Researcher: The target is the Streptococcus mRNA interferase MazF: MTDLNIYSIVVARIEYADGTGSKVRPALVVSVGDEVVKTFRITSQYQFKSDIIKAKYFEIIDWYKAGLRKPSWIDTVRFYEIDSDKVKIKIIGHLSERDIDRLKVFLSDRDIY

The starting design is a 76-residue minibinder: MTEKEIKKLFKEAIKKAKNDKDLIEDLKEMYAYVYKENGGTYKNPEKFASQLRKFRDPVFEDHKEDDELYDKIINN

A model of the two together, with the target as the first chain:
Amino acid sequence: MTDLNIYSIVVARIEYADGTGSKVRPALVVSVGDEVVKTFRITSQYQFKSDIIKAKYFEIIDWYKAGLRKPSWIDTVRFYEIDSDKVKIKIIGHLSERDIDRLKVFLSDRDIY
Amino acid sequence: MTEKEIKKLFKEAIKKAKNDKDLIEDLKEMYAYVYKENGGTYKNPEKFASQLRKFRDPVFEDHKEDDELYDKIINN
Repeated sequence: MTDLNIYSIVVARIEYADGTGSKVRPALVVSVGDEVVKTFRITSQYQFKSDIIKAKYFEIIDWYKAGLRKPSWIDTVRFYEIDSDKVKIKIIGHLSERDIDRLKVFLSDRDIY
Repeated sequence: MTEKEIKKLFKEAIKKAKNDKDLIEDLKEMYAYVYKENGGTYKNPEKFASQLRKFRDPVFEDHKEDDELYDKIINN
């Protein structure tokens, strides 16, 4: 029984933006509401993305401390919302303090859709 | 390259992706991004050459092992 907080690293079933399905994947919690948790998806798939997409991927330096098994990036292209009443959320870790500080700088003055 | 040609490349890339929904979502995001950053049109896409190459040669990254790991984690 661990608290779900902003900057928790979680595993949950997350729907694709086009509504055609879902899969279980890691994500970063960025907002916790009564029934809705906002997340950014986390991915280890970086090398073959376009430069414009890579510019929106945030590298997690301390991924192993955060509960991840591989070098991983936070995909800040858009939020993915989870209905916490319907979807099981399992906490696997938390961003390190230095990665939190770096992420706040990375996100400053950006619009995220 | 013309607007018609870009749409054709996108449709072909989607077909090549088959049921890899991560790749399909990435392709759709790139397609929308080219439109948005090109001023709401596909008429002058030349400055997005690196993104357009991803439509011609979409890379299928194997993520099956990761998917299985996360399925195990959520189910236990």

What is the site like?

Modeller: MazF offers hydrophobic strand residues, Val11, Val24 and Pro26, and aromatic loop residues, Tyr16 and Phe48. The site also has basic side chains, including Lys23, Arg25, Arg41, Lys49 and Lys70, and acidic ones such as Asp18 and Asp75. All structures and outcomes here are computed predictions, not measurements. Each mutant is compared with the parent sequence, meaning the best design up to that point.

Researcher: What does Asp22→Glu/His63→Asp do?

Modeller: It is predicted to impair binding severely. In the parent sequence, Asp22 in helix 2 hydrogen-bonds to target Tyr16 and forms salt bridges with target Lys23 and Arg25, while His63 in helix 3 only grazes MazF. Glutamate may be too long for that network, but the mutant cannot be placed reliably, and either change could be responsible.

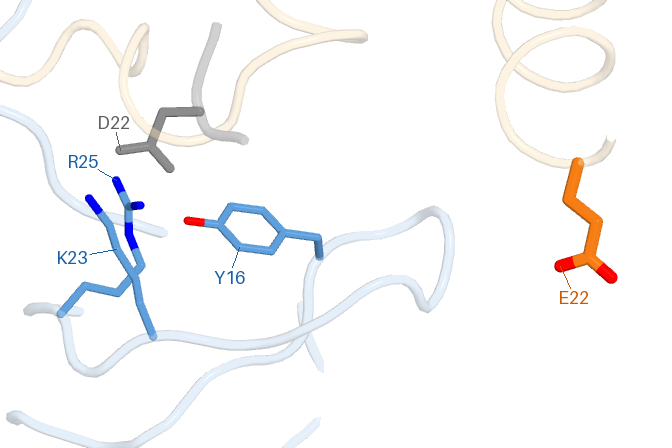
Asp22→Glu overlaid on the parent pose near target Tyr16, Lys23 and Arg25, with the old side chain gray, the new one orange and target residues blue. In every panel, a dashed line is a polar contact in that particular model; the description keeps to bonds found in a majority of the models.

Researcher: And Glu25→Val/Gln51→Ile?

Modeller: That mutant is far less likely to bind, by the model. Glu25 in helix 2 pairs with target Arg41 and hydrogen-bonds to target Tyr80 and the Ala17 backbone; Gln51 in helix 3 rests against target Ser50. No dependable pose emerges, but valine cannot supply those polar side-chain bonds.

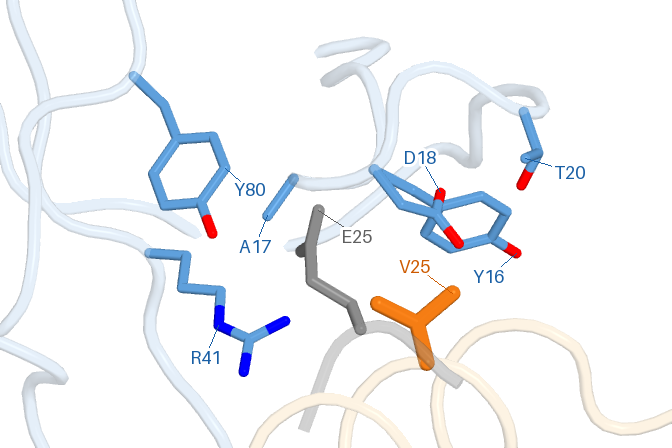
Glu25→Val with target Tyr16, Ala17, Arg41 and Tyr80.

Researcher: What about Lys21→Glu/Glu61→Leu/Asp67→Asn?

Modeller: It is predicted to destabilize the complex, leaving its geometry uncertain. Binder Lys21 lies along target Tyr16 and bonds to the Thr20 backbone, Glu61 meets target Gln45 and Phe48, and Asp67 pairs with target Lys23. All three changes alter charge, and their effects cannot be separated.

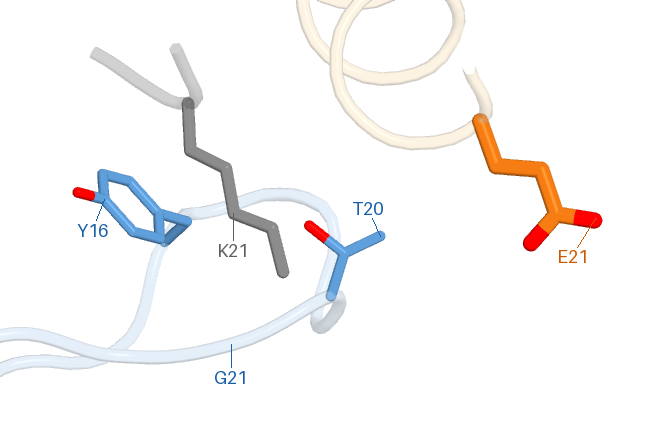
Lys21→Glu overlaid on the parent pose near target Tyr16, Thr20 and Gly21.

Researcher: How does Lys36→Glu fare?

Modeller: By the model, it is less likely to bind. Lys36 in helix 2 just brushes target Tyr113, and glutamate finds no lasting partner. So faint a contact does not explain the loss.

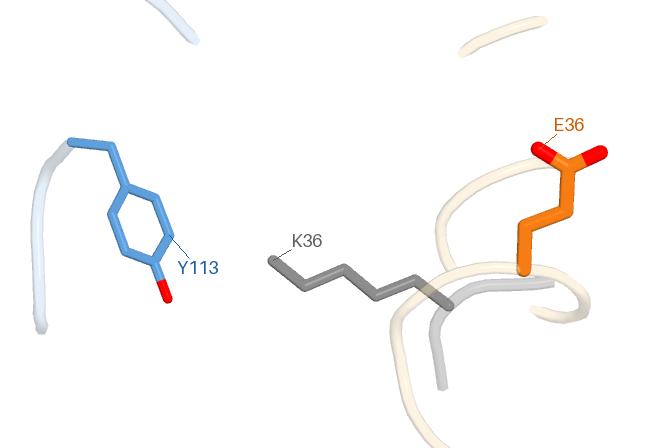
Lys36→Glu with target Tyr113.

Researcher: What happens with Ile74→Val?

Modeller: Predicted binding is greatly impaired. Ile74, late in helix 3, nestles against target Val11, Val24 and Lys88, and its backbone bonds to that lysine. Valine is one carbon smaller and may underfill the patch, though there is no trustworthy pose to confirm it.

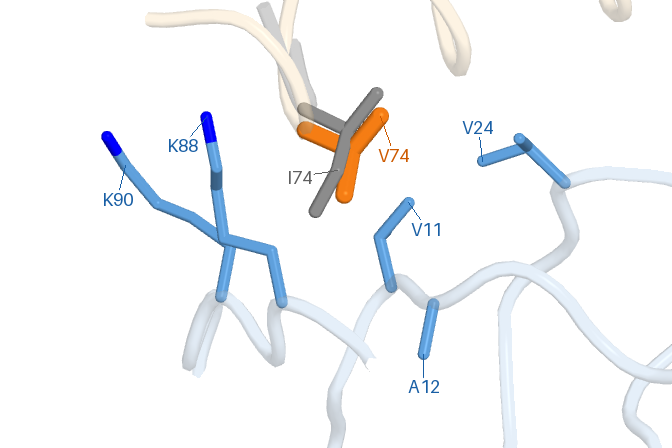
Ile74→Val with target Val11, Val24 and Lys88.

Researcher: And Asp22→Met/Glu61→His?

Modeller: The pair is predicted to destabilize the complex strongly, and its placement is unresolved. Methionine cannot reproduce the aspartate's salt bridges to target Lys23 and Arg25, a plausible cost, although histidine could also disturb the contact with target Gln45 and Phe48.

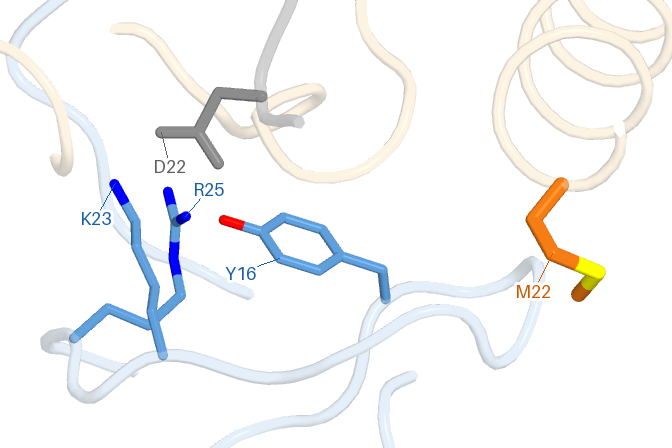
Asp22→Met overlaid on the parent pose near target Tyr16, Lys23 and Arg25.

Researcher: What of Lys54→Ile/Glu61→Phe/Tyr70→Met, all in helix 3?

Modeller: Binding becomes much less likely, by the model, with no clear pose. Binder Tyr70 spreads across target Val11, Val24, Arg25 and Pro26, and flexible methionine may replace that broad ring poorly. The other changes remove charges near target Phe48 and may contribute.

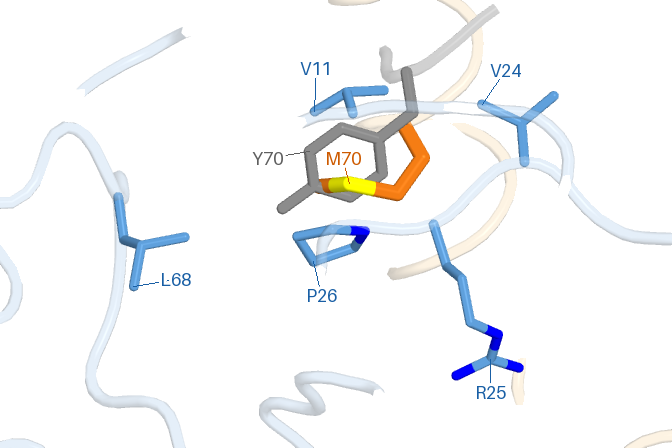
Tyr70→Met with target Val11, Val24, Arg25 and Pro26.

Researcher: And Asp22→Trp/Asn76→Asp?

Modeller: This is predicted to impair binding heavily. Tryptophan puts an uncharged, bulky ring where a small acid engaged target Tyr16, Lys23 and Arg25, whereas the binder's terminal Asn76 only skims target Lys90. Position 22 is the likelier cause, but it never changes alone, and this mutant's pose is uncertain.

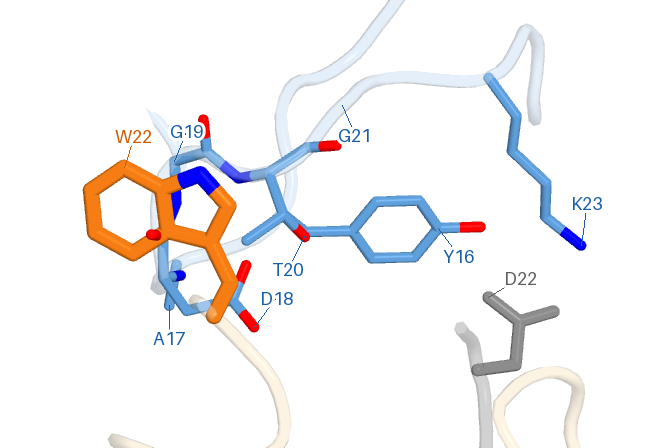
Asp22→Trp overlaid on the parent pose near target Tyr16, Asp18, Thr20 and Lys23.

Researcher: What does Asp26→Asn/Lys54→Ala do?

Modeller: It is predicted to improve binding greatly and becomes the parent sequence. In helix 2, Asn26 replaces a salt bridge to target Lys49 with a hydrogen bond and also meets target Gln45. Lys54 grazed target Phe48, while alanine makes no persistent contact. The binder shifts: Asp20 now pairs with target Lys23 and Lys21 with target Asp18, as Asp22 gives up its bonds to target Tyr16 and Lys23.

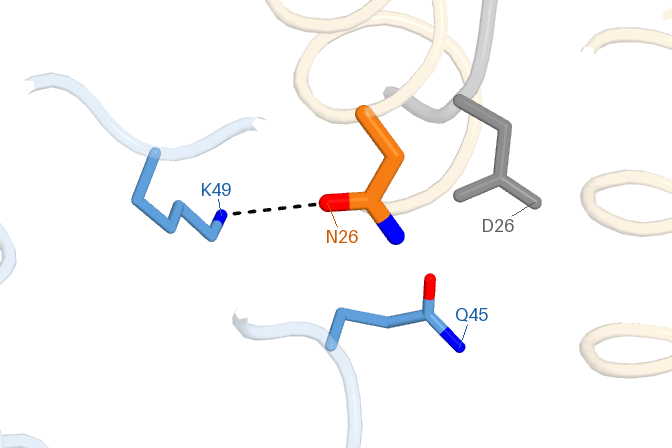
Asp26→Asn near target Gln45 and Lys49, with the old binder overlaid on the new pose.

Researcher: What about the reversal, Asn26→Asp?

Modeller: It is predicted to stabilize the complex and is carried forward. Asp26 regains the salt bridge to target Lys49 while staying against target Gln45. Only Lys54→Ala now differs from the start, so that change accounts for the gain so far. Perhaps removing a long, positive side chain lets the binder settle differently.

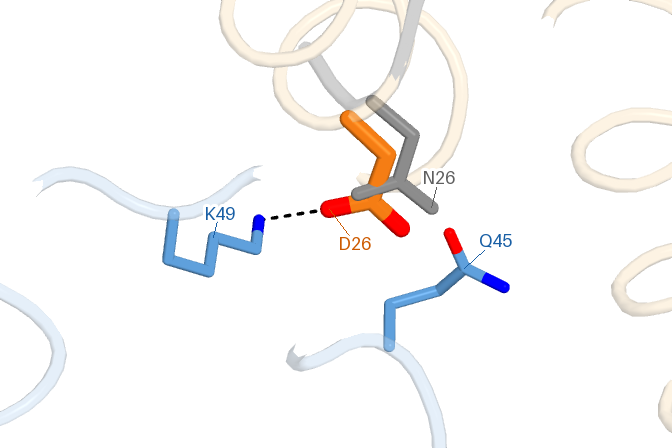
Asn26→Asp with target Gln45 and Lys49.

Researcher: And Lys21→Glu/Glu29→Ser/Asp71→Glu?

Modeller: The model makes this mutant far less likely to bind and cannot settle its position. Binder Lys21 paired with target Asp18, which glutamate would probably repel. Serine also shortens a side chain that reached target Lys49, while binder Asp71 had only a glancing contact with target Val24.

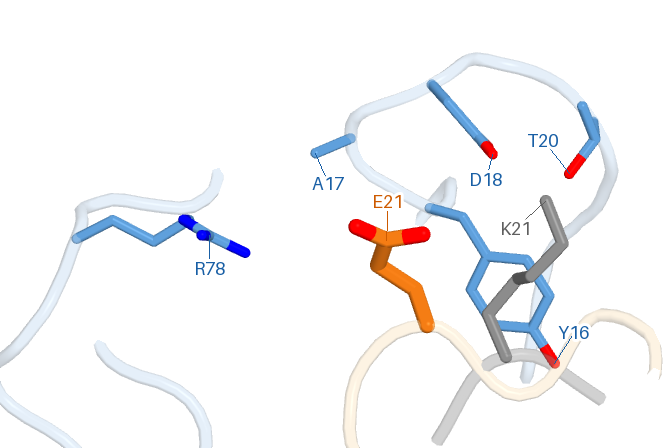
Lys21→Glu with target Tyr16, Asp18 and Thr20.

Researcher: How about Asp66→Glu/Asn76→Asp?

Modeller: Predicted binding is essentially unchanged, so the parent sequence stays. Either acid at position 66 in helix 3 bonds to target Ser44 and pairs with target Lys70, suggesting some tolerance for length. The binder's terminal residue loses its backbone hydrogen bond to target Lys90 without evident net cost.

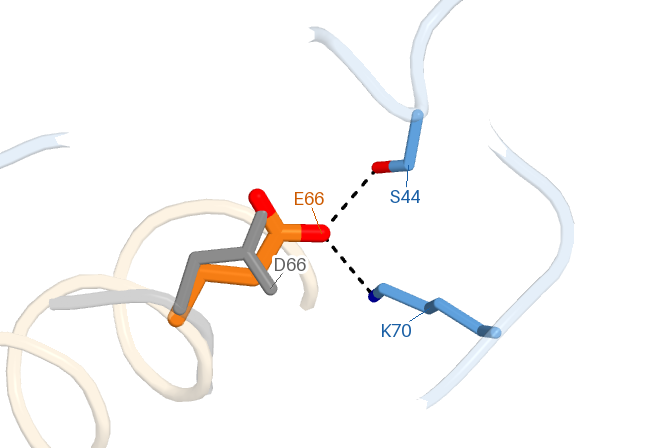
Asp66→Glu with target Ser44 and Lys70.

Researcher: And Met30→Val?

Modeller: The modelled complex is about as stable as before, and the change is not kept. Both side chains reach target Phe48 from helix 2. Binder Asp26 gains contact with that ring as Phe55 loses it, and bonds from Glu65 to target Lys70 and Asp66 to target Ser44 drop out. A smaller hydrophobic residue seems sufficient.

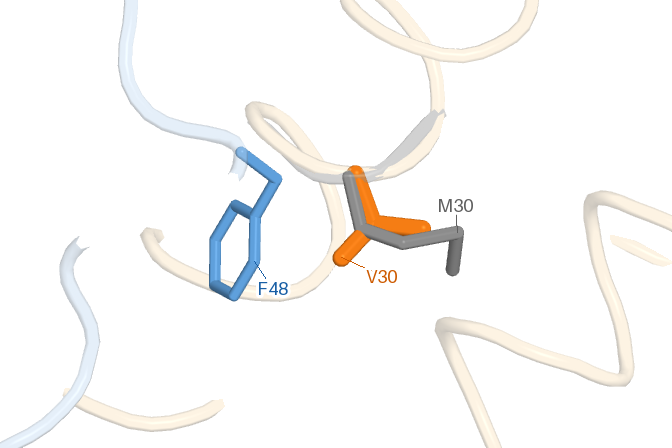
Met30→Val with target Phe48.

Researcher: What does Ile74→Met do?

Modeller: It is predicted to destabilize the complex sharply. Methionine keeps the isoleucine's contacts and adds target Ala12, but the binder shifts, losing the salt bridges from Asp20 to target Lys23 and Lys21 to target Asp18. With valine also faring badly, this patch appears to need isoleucine's particular size and shape.

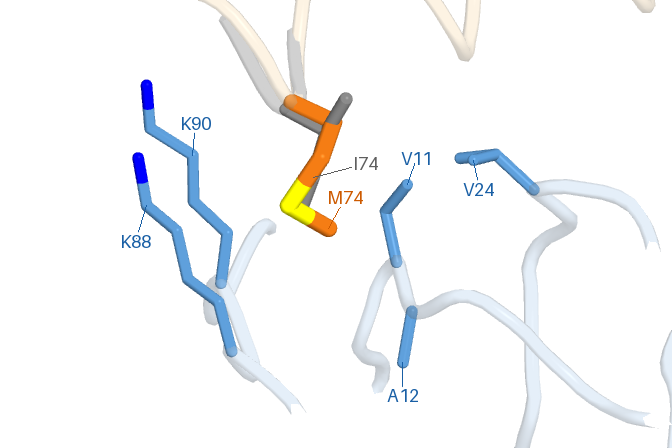
Ile74→Met with target Val11, Ala12, Val24 and Lys88.

Researcher: And Asn19→Lys/Glu29→Asp/Pro58→Gln?

Modeller: This mutant is more likely to bind, by the model, and becomes the parent sequence. Asp29 in helix 2 forms a salt bridge with target Lys49, which glutamate merely lay against. In helix 3, Gln58 hydrogen-bonds to target Gln47 and meets target Phe48, where proline had no consistent contact; losing proline may also favor the helix. Binder loop residue 19 still only brushes target Tyr16. No single change can take the credit.

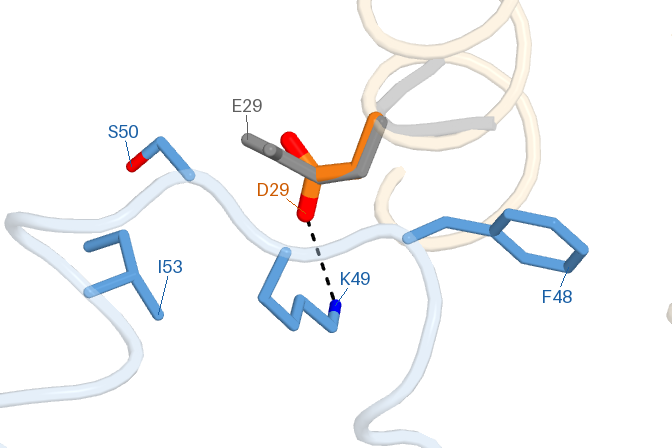
Glu29→Asp with target Phe48, Lys49, Ser50 and Ile53.

Researcher: What about Asp67→Asn by itself?

Modeller: It makes little difference to predicted binding and is not adopted. The salt bridge from helix 3 to target Lys23 becomes a hydrogen bond, while contacts from Asp22 to target Tyr16 and Tyr70 to target Val24 lapse. A neutral polar partner appears adequate, perhaps because binder Asp20 also pairs with that lysine.

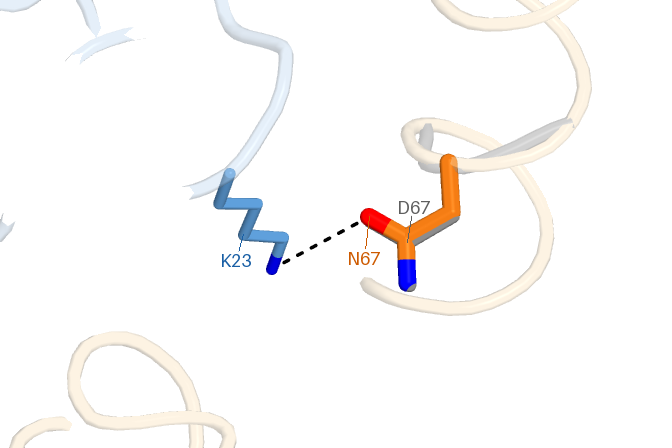
Asp67→Asn with target Lys23.

Researcher: And Met30→Val/Ala54→Lys/Gln58→Glu?

Modeller: It is about equally likely to bind, by the model, so the parent sequence stands. Val30 retains contact with target Phe48, but Glu58 hardly reaches it and loses the bond to target Gln47. New bonds from binder Asp62 to target Ser44 and Lys70 may compensate. Lys54, like alanine, has no steady partner, so its earlier penalty may depend on the surrounding sequence or pose.

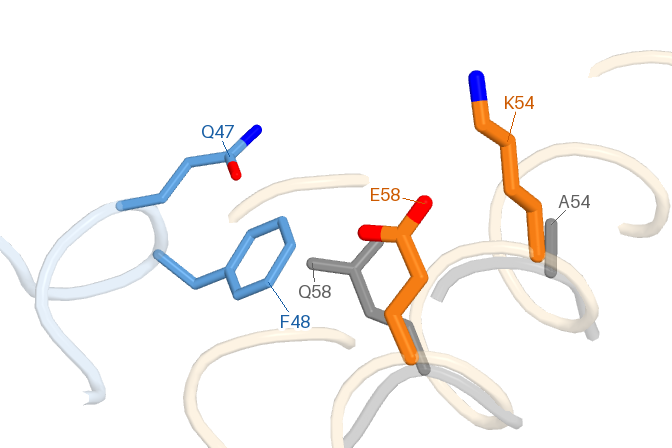
Gln58→Glu and Ala54→Lys with target Gln47 and Phe48.

Researcher: How does Lys21→Glu/Phe55→Tyr/Asp67→Gln fare?

Modeller: It is predicted to impair binding. Glu21 loses the lysine's contacts with target Tyr16, Asp18 and Thr20, although binder Lys19 and Asp20 move against that loop. Tyr55 still meets target Phe48, and Gln67 trades the salt bridge with target Lys23 for a bond to the target's Val24 backbone. Binder Glu25 also loses its pairing with target Arg41. Every mutant containing Lys21→Glu does worse, which implicates it without isolating it.

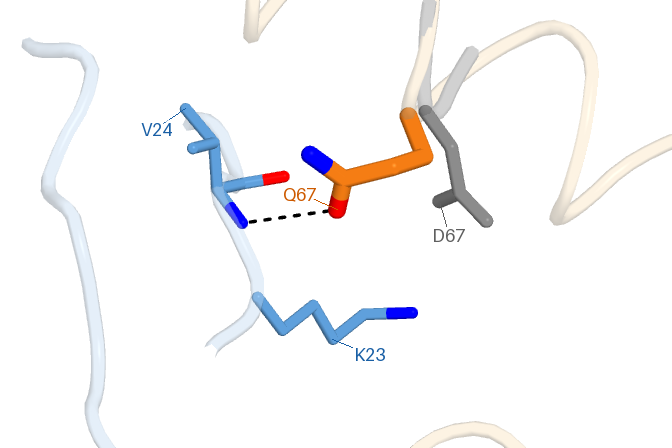
Asp67→Gln with target Lys23 and Val24.

Researcher: And Glu25→Ser/Val59→Trp?

Modeller: The model predicts a much less stable complex. Serine loses the glutamate's salt bridge to target Arg41. In helix 3, tryptophan keeps the valine's contact with target Phe48 and adds target Gln45, but neighboring Gln58 loses hold of target Gln47 and Phe48. The missing charge, crowding or both could be responsible.

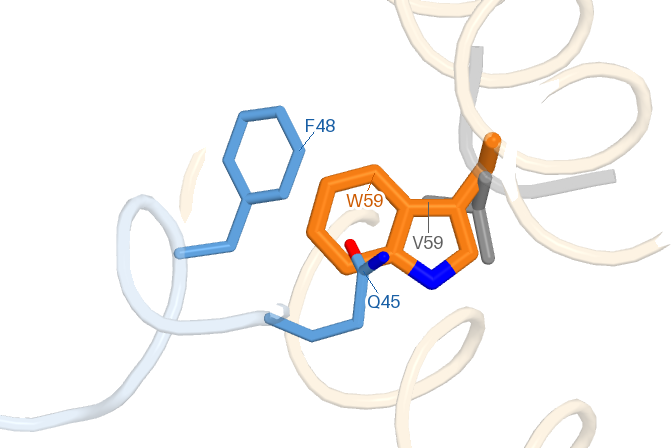
Val59→Trp with target Gln45 and Phe48.

Researcher: Which design comes out best overall?

Modeller: The one carrying Asn19→Lys/Glu29→Asp/Lys54→Ala/Pro58→Gln, which has a confidently modelled interface and is predicted to bind far better than the start: MTEKEIKKLFKEAIKKAKKDKDLIEDLKDMYAYVYKENGGTYKNPEKFASQLRAFRDQVFEDHKEDDELYDKIINN

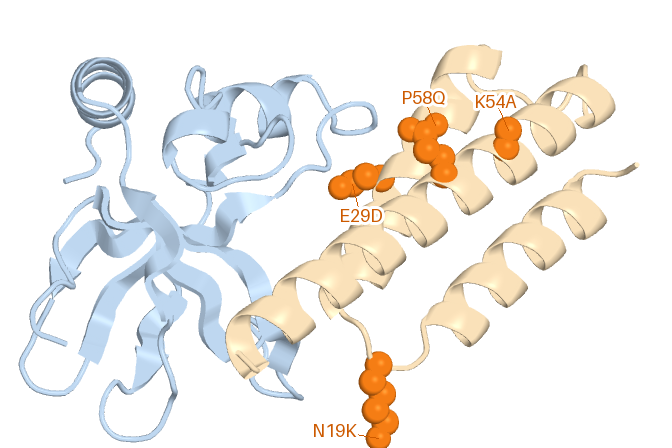
The whole final complex, with the target pale blue, the binder pale orange and side chains that differ from the start as orange spheres.

Researcher: So what does this target want from a binder?

Modeller: The predictions favor a close hydrophobic fit over target Val11 and Val24. The clearest case is binder Ile74, with more tentative support for the ring of Tyr70. Target Phe48 is surrounded by binder Met30, Tyr33, Phe55, Gln58 and Val59, with valine also acceptable at 30. Alanine is a good choice at 54, though its advantage seems to depend on context.

They also favor matched charges in and just before helix 2: Asp20 for target Lys23, Lys21 for target Asp18, Asp22 for target Arg25, Glu25 for target Arg41, and Asp26 and Asp29 for target Lys49. The polar contacts of helix 3 look more forgiving, accepting either acid at 66 and asparagine at 67.

The predictions argue against valine or methionine at binder position 74 and glutamate at 36. With less certainty, because those changes come in combinations, they also argue against reversing the charge at 21, replacing Asp22, removing the acid at 25 or putting tryptophan at 59.